The target was a putative transcriptional regulator from Pseudomonadota: MDKVTLQTKLGTAVRERRQALEYSQDTFADAIGMHRAYYSAIERGERNVTLATLAKVAEGLDMPIAALMAQAKL

The starting antibody Fv, with each chain numbered sequentially, was: VH: QVQLVQSGAEVKKPGASVKVSCKASGYTFTFYPMHWVRQAPGQGLEWMGRIGLYVGNTKYAPRLQDRVTMTRDTSTSTVYMELSSLRSEDTAVYYCARGGSSTPSYWGQGTTVTVSS VL: DVVMTQSPLSLPVTLGQPASISCKSSQSLVDADGERSLNWFQQRPGQSPRRLIYEASNRISGVPDRFSGSGSGTDFTLKISRVEAEDVGVYYCMQGGQDSHTFGQGTRLEIK

Predicted starting complex, target first:
Amino acid sequence: MDKVTLQTKLGTAVRERRQALEYSQDTFADAIGMHRAYYSAIERGERNVTLATLAKVAEGLDMPIAALMAQAKL
Amino acid sequence: QVQLVQSGAEVKKPGASVKVSCKASGYTFTFYPMHWVRQAPGQGLEWMGRIGLYVGNTKYAPRLQDRVTMTRDTSTSTVYMELSSLRSEDTAVYYCARGGSSTPSYWGQGTTVTVSS
Amino acid sequence: DVVMTQSPLSLPVTLGQPASISCKSSQSLVDADGERSLNWFQQRPGQSPRRLIYEASNRISGVPDRFSGSGSGTDFTLKISRVEAEDVGVYYCMQGGQDSHTFGQGTRLEIK
């Protein structure tokens, strides 16, 4: 699976879960202490995130990393 | 097949508390957060808050933040909303609703809470 | 809090005719990626509400295509192309992009 497909699947899952929690991108990025532009790029599939970054996002989404990856079909 | 079944009607006096339950079935309970929305007689909808069901993170409406508590029991697939220091203006139908804006809309049948002296 | 203002509050419509409901927010509901955090809900008499539209214009699965949403910024519209008897009820817009959510006052659609 190429890098773009991986990043797009993860970004989509992150966006879907954030929307389920009814956060905007701005308020979610603020809640997890992440730069707004960087977070937005994760949702668009434009970032190859580290495990540490993924863990921060998953915690903010009220979801373990394994569940987030399953939602992304990864 | 997805169902959200709420506990029965409650009559309370001012100053008391009420705890409404919402039992979910037909899907993986922890994959979607649960929202609570209330509707006073003849009035519109008011969002009360949400609870994530994996970890249990909550966000409450600022007007209710001091009085509302949401919890869940994953072993029974049940979400609870407790509202304390009840006033007559808390008389409403209380709904649970499964989160997810892009998925089919699932709401409980509603629970009438009446606060009267 | 973001104030959501609907108009009209009462909307009598003849069967088969179009209906249009306006919703205005006190703040922009559009983010930098163009996501519009505006939702439409329907509540039929005696029933729980249901979401019809998310992100201003996307229909929830199972919602008839006679329902359409449009708008951006602070001005949004729900349209029903041909009103049917089952469309009677109250329609609410809701902003979903802030820490808390707010609904409009509701628009009561009825057949005249």

All structures and binding effects described here were computed, and none was measured.

## Candidate 1: heavy Y54L

Heavy Y54L was predicted to be detrimental to binding relative to the starting design, the first reference. In CDR-H2, the tyrosine had rested against target M63, P64 and A67 while its backbone hydrogen-bonded to target D62. The leucine variant could not be placed reliably on the target, so it is only an inference that a flat ring suited this patch better than a branched side chain.

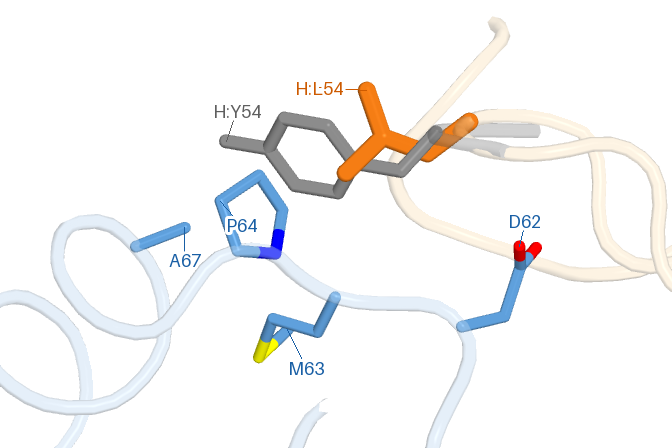
Heavy Y54L beside target D62, M63, P64 and A67, with the old side chain gray, the new one orange and target residues blue. In every panel, a dashed line is a polar contact in that particular model; the text follows the consensus of the predictions, so the two can differ.

## Candidate 2: heavy G52P, light E55K

Carrying heavy G52P and light E55K, the binder formed a weaker predicted interaction than the reference. Heavy G52 had grazed target D62, and light E55 had hydrogen-bonded to target Q19. No dependable pose emerged. Proline may have strained CDR-H2, or the charge reversal may have been unwelcome.

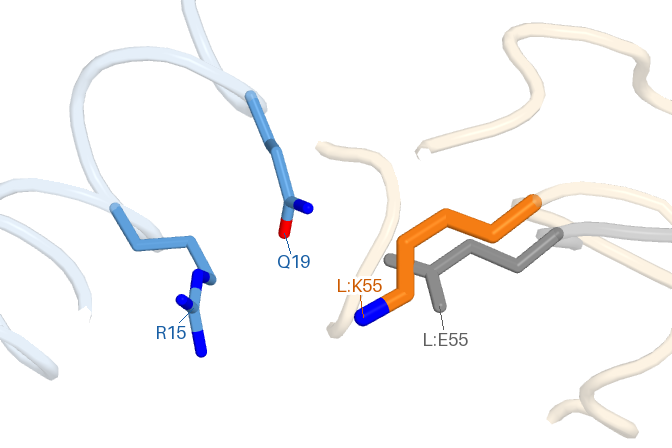
Light E55K with target R15 and Q19.

## Candidate 3: heavy R50L, light E35L

The computed effect of heavy R50L with light E35L was negative. Heavy R50 had hydrogen-bonded to the target's L21 backbone and leaned on Y23. Light E35 had made a salt bridge with target R18 and a hydrogen bond with Q19. The variant's placement was uncertain, but leucine side chains can supply none of those polar links.

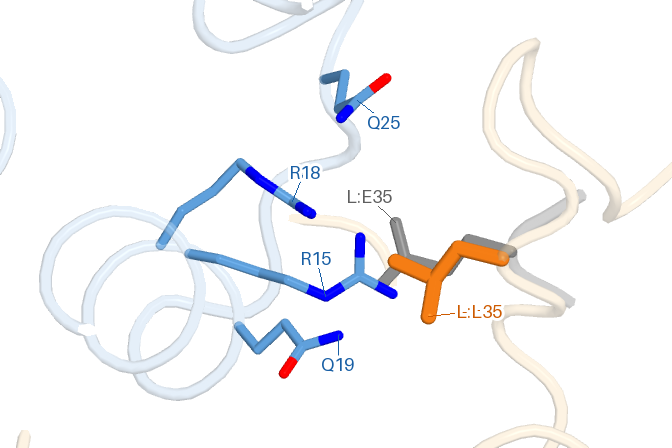
Light E35L, laid onto the reference pose, with target R15, R18, Q19 and Q25.

## Candidate 4: heavy N57T, light A32S

With heavy N57T and light A32S in place, the target was predicted to be engaged better than by the reference. Threonine preserved the asparagine's packing and hydrogen bonds with target D62. In CDR-L1, alanine had only brushed target R36, whereas serine hydrogen-bonded to target D26 through both backbone and side chain.

Neighboring light D31 gained contacts with target Q25 and D26, while light D99 lost its packing against target T27. The new bonds hinted at a role for serine, though neither substitution was tested alone. Both went into the new reference.

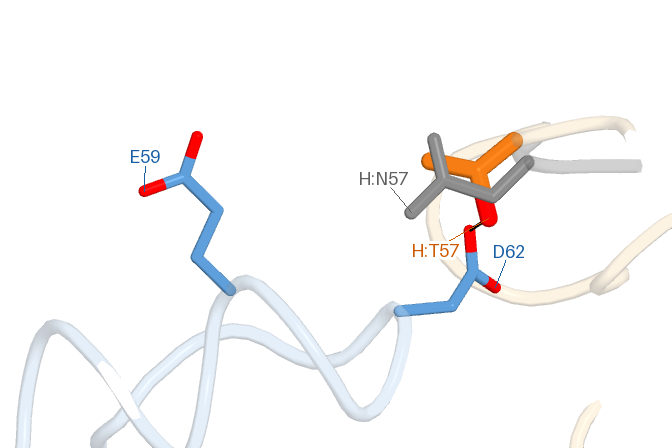
Heavy N57T with target E59 and D62.

## Candidate 5: heavy Y32I, heavy G100N

The variant with heavy Y32I and G100N was predicted to be strongly affinity-lowering. Heavy Y32 had made only glancing contact with target R17 and A20, while heavy G100 had bonded backbone to backbone with target A20. Such a close approach may require glycine, but the variant gave no trustworthy structure to check.

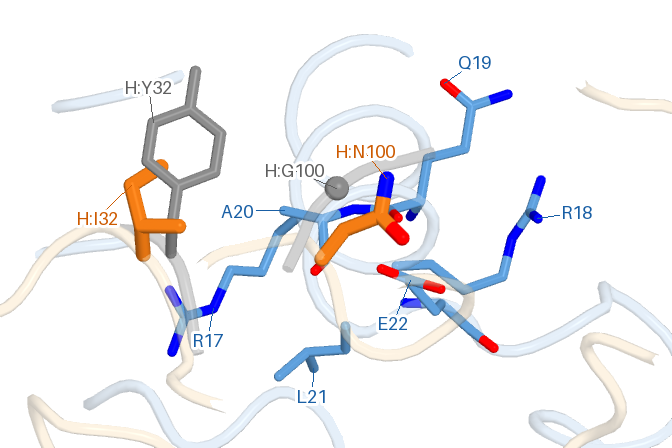
Heavy G100N and Y32I, laid onto the reference pose, with target R17 through E22.

## Candidate 6: light G97I

Light G97I was predicted to be neutral for binding. The glycine had sat at the fringe of target E22 and T27, and isoleucine added a hydrogen bond to T27 through its backbone. The bulkier side chain found no evident packing partner, and the reference stayed.

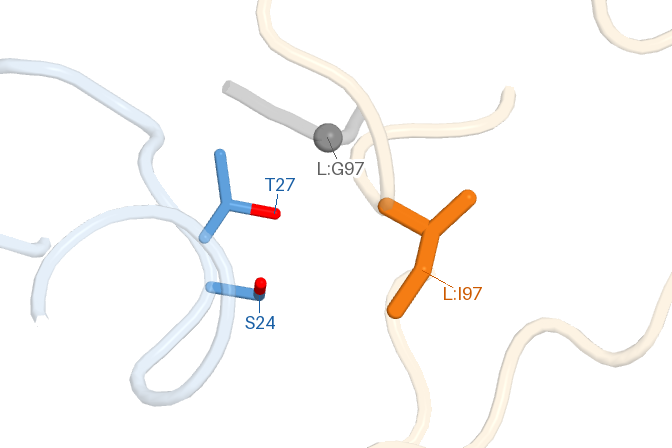
Light G97I with target S24 and T27.

## Candidate 7: heavy Y54L, light D31H

Carrying heavy Y54L and light D31H, the binder held the target more weakly in the model. Leucine kept target D62, M63 and P64 but lost A67. Light D31 had hydrogen-bonded to target S24 and the backbone of Q25 and D26, whereas histidine merely rested against S24. Light D33 also lost its bonds to target S40 and R44. Removing the like-charge pairing with target D26 apparently did not offset these losses.

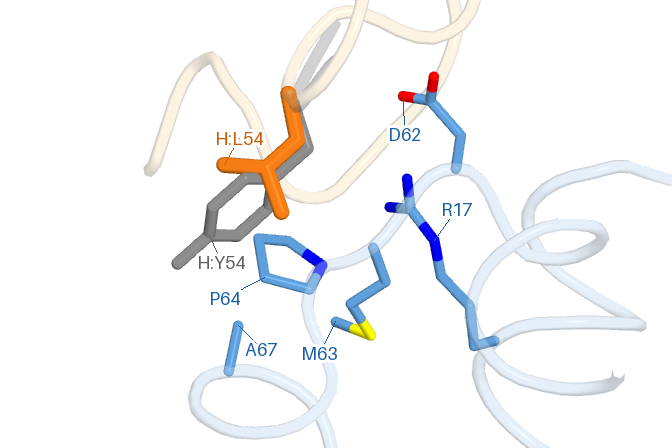
Heavy Y54L with target R17, D62, M63, P64 and A67.

## Candidate 8: heavy P33N, light M94Y

The predicted effect of heavy P33N with light M94Y was strongly negative. The proline had nestled against target A20 and L21, and the methionine had just reached target E22. The complex could not be modelled with confidence. A polar amide on a nonpolar patch and crowding by tyrosine were both plausible causes.

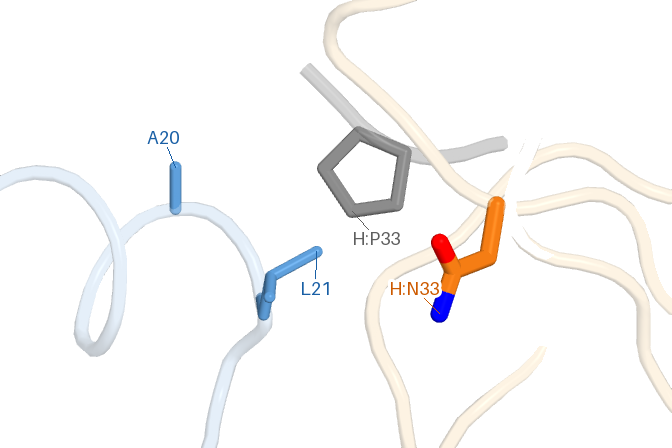
Heavy P33N with target A20 and L21.

## Candidate 9: light G97A, light Q98G

With light G97A and Q98G, the target was expected to be engaged about as well as before. Alanine gained a backbone hydrogen bond to target T27, while removing the glutamine gave up packing against target Y23 and T27. Heavy H35 replaced heavy G100 as a partner for the target's A20 backbone. These trades seemed to cancel, and neither substitution was kept.

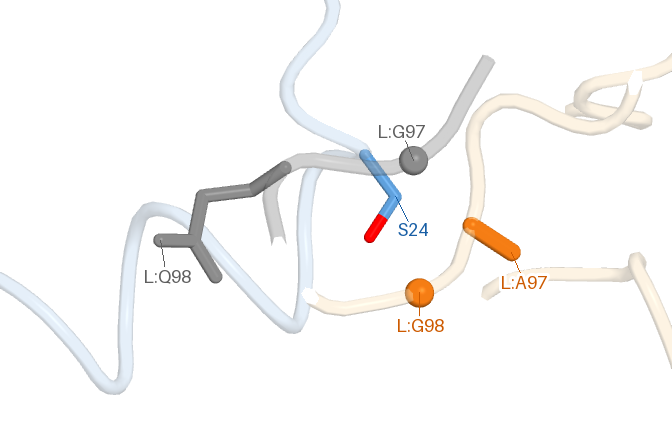
Light Q98G and G97A near target S24, with the old binder laid onto the new pose.

## Candidate 10: light G96R

Light G96R was predicted to be affinity-enhancing. Glycine had scarcely reached target E22 and S24, but arginine lay against E22 and hydrogen-bonded to its backbone. Heavy H35 and S101 also gained hydrogen bonds to that glutamate, although some contacts with target A20 and Q25 slipped. A long, positive side chain probably suited the space beside this acidic residue. This became the reference.

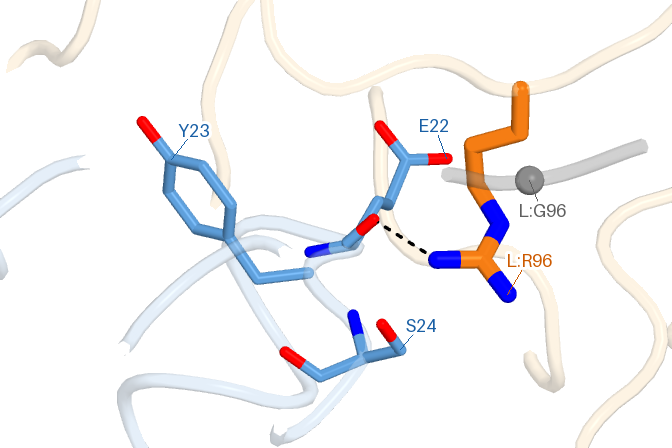
Light G96R with target E22, Y23 and S24.

## Candidate 11: light D31K, light S32G

Light D31K with S32G was predicted to hurt binding. Lysine might have seemed a natural partner for target D26, yet it hardly touched it and lost the aspartate's hydrogen bond to target S24. Glycine kept the backbone bond to target D26 but lacked serine's hydroxyl. Short, well-placed polar groups seemed to matter more here than opposite charge.

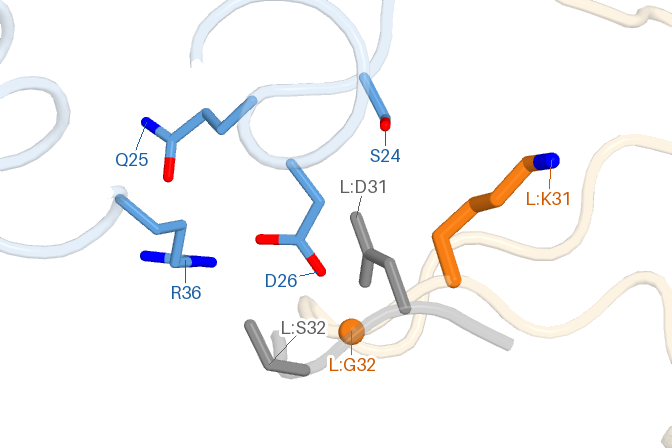
Light D31K and S32G with target S24, Q25, D26 and R36.

## Candidate 12: heavy G99N

Carrying heavy G99N, the binder formed a weaker modelled interaction than the reference. Both residues only skimmed target A20 and E22. However, neighboring heavy G100 and S101 lost their hydrogen bonds to target E22, and new bonds elsewhere to target Q19 and D30 apparently did not compensate. The added side chain may have nudged CDR-H3 out of position.

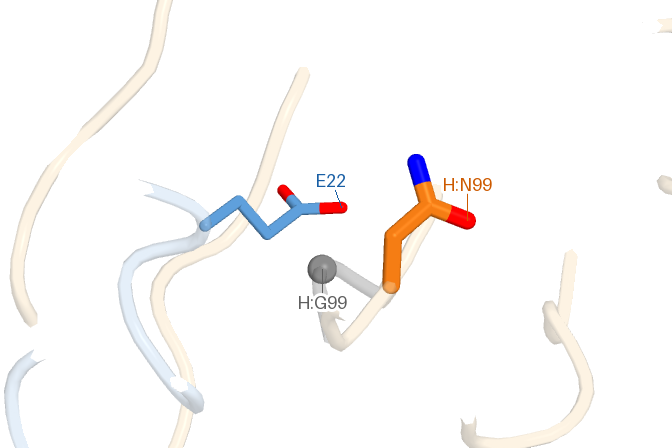
Heavy G99N with target E22.

## Candidate 13: light S37N

The computed effect of light S37N was positive. Serine had made no lasting contact, while the longer asparagine reached target S24. The heavy chain also resettled: its P33 and H35 gained contacts along target A20 and L21, its F31 and Y32 lost packing against A20, and its H35 lost a bond to target E22. The benefit may have come from the extra reach or from this adjustment. The substitution joined the reference.

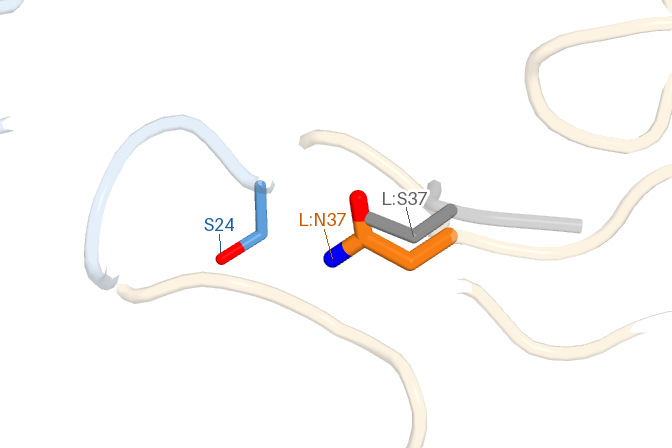
Light S37N near target S24, with the old binder laid onto the new pose.

## Candidate 14: heavy Y54R, light Y54N

With heavy Y54R and light Y54N, the target was predicted to be engaged less well. Arginine retained target D62, M63 and P64 but not A67. In the light framework, asparagine hydrogen-bonded to target Q19 where tyrosine had made no steady contact. Heavy R50 and S101 gained hydrogen bonds too, so the contacts did not readily explain the result, though losing either ring could have mattered.

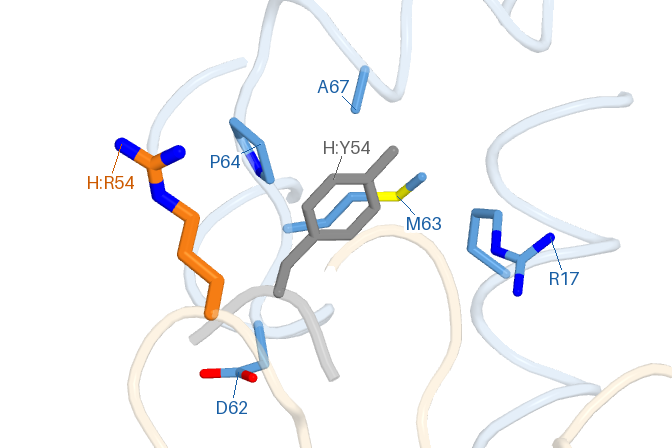
Heavy Y54R with target R17, D62, M63, P64 and A67.

## Candidate 15: heavy V55Y, light Q98D

The pairing of heavy V55Y and light Q98D was computed to enhance affinity. Valine had contacted only target D62, whereas tyrosine also spread over M63 and P64. Light position 98 remained marginal to target T27. Elsewhere, heavy K59 took over packing against target Y23 from light R96, which bonded to the target's Q19 backbone. Broader nonpolar coverage was a plausible cause, although the substitutions were not separated. Both were carried forward.

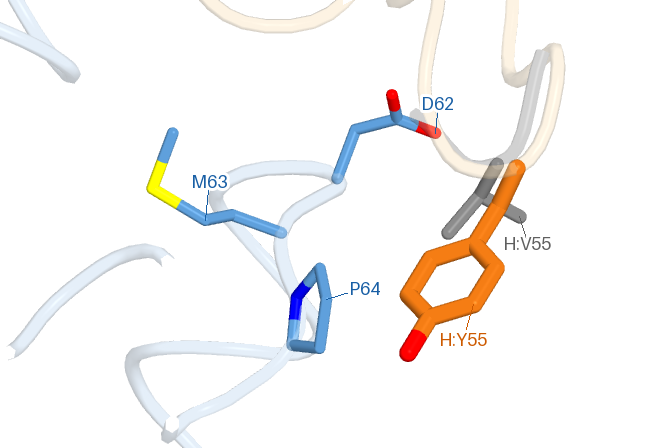
Heavy V55Y with target D62, M63 and P64.

## Candidate 16: heavy Y54H, light E55I

Heavy Y54H with light E55I was predicted to be neutral, leaving the reference unchanged. Histidine lost target A67, as leucine and arginine had, but kept D62, M63 and P64. This suggested that an aromatic ring mattered more than reaching A67. Isoleucine gave up the glutamate's bonds to target R15 and Q19, perhaps offset by new hydrogen bonds from heavy S101 to target Q19 and from light N39 to target E22.

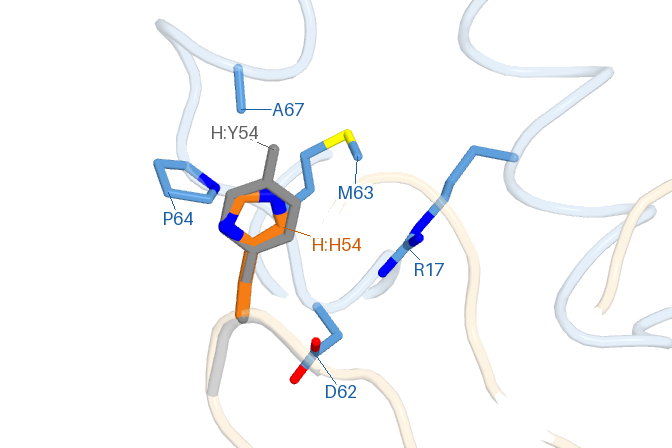
Heavy Y54H with target R17, D62, M63, P64 and A67.

## Candidate 17: heavy F31T, heavy S101L

Carrying heavy F31T and S101L, the binder formed a stronger predicted interaction and became the reference. Threonine kept the backbone bond to target R17 but dropped phenylalanine's contacts with target Q71. Leucine lay against target Q19, as serine had, while light R96 let go of that residue. Leucine may have buried more surface, but the contacts alone did not account for the gain.

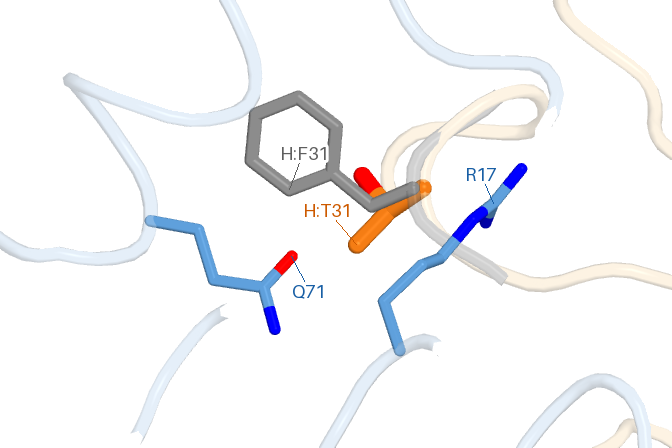
Heavy F31T with target R17 and Q71.

## Candidate 18: heavy Y32F, light D33N

The expected effect of heavy Y32F with light D33N was neutral. Either ring only brushed target R17, so the hydroxyl seemed dispensable. Light D33N traded a salt bridge with target R44 and packing against S40 for hydrogen bonds to target Q25 and S40, apparently an even exchange. Neither substitution was kept.

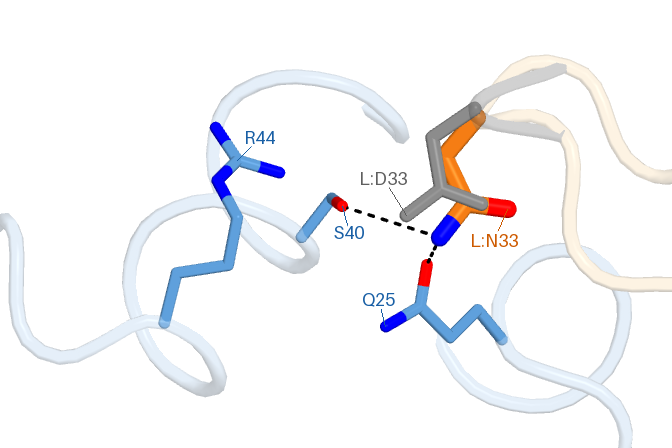
Light D33N with target Q25, S40 and R44.

## The resulting design

Candidate 17 was the best overall, with a confidently modelled interface and far better predicted binding than the start. It carried heavy F31T, V55Y, N57T and S101L, along with light A32S, S37N, G96R and Q98D.

Its sequence was: VH: QVQLVQSGAEVKKPGASVKVSCKASGYTFTTYPMHWVRQAPGQGLEWMGRIGLYYGTTKYAPRLQDRVTMTRDTSTSTVYMELSSLRSEDTAVYYCARGGLSTPSYWGQGTTVTVSS VL: DVVMTQSPLSLPVTLGQPASISCKSSQSLVDSDGERNLNWFQQRPGQSPRRLIYEASNRISGVPDRFSGSGSGTDFTLKISRVEAEDVGVYYCMQRGDDSHTFGQGTRLEIK

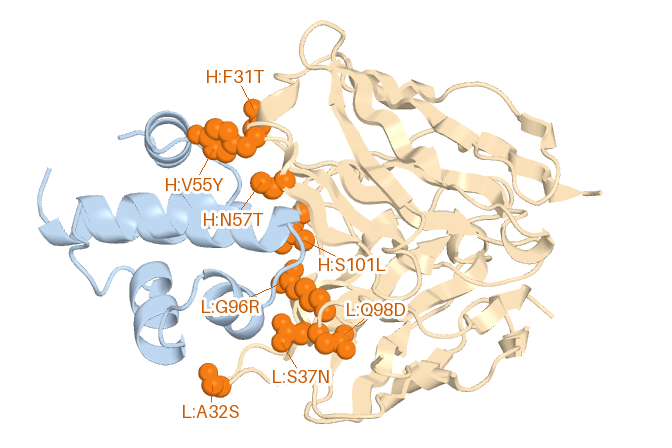
The whole final complex, with the target pale blue, the binder pale orange and side chains that differ from the start as orange spheres.

## What this target wants

At the target's D62 to P64 loop, the predictions favored backbone hydrogen bonds from heavy positions 53 to 57 to D62, with a small polar side chain at heavy 57. Aromatic rings at heavy 54 and 55 covered target M63 and P64.

Along target A20 to S24, they favored proline at heavy 33 against A20 and L21, and asparagine at light 37 against S24. Target E22 sat among histidines at heavy 35 and light 101 and arginines at light 51 and 96, which formed salt bridges with it in the final model. Farther along, light D31 and S32 supplied short hydrogen-bonding groups for target Q25 and D26, while acidic light E35 met target R15 and R18.

The predictions disfavored leucine at heavy 54 and asparagine in place of heavy G99. On the less certain evidence of paired substitutions, they also argued against arginine at heavy 54, replacing heavy P33, G52 or G100, and stripping the polar groups from heavy R50 or light D31, S32 and E35.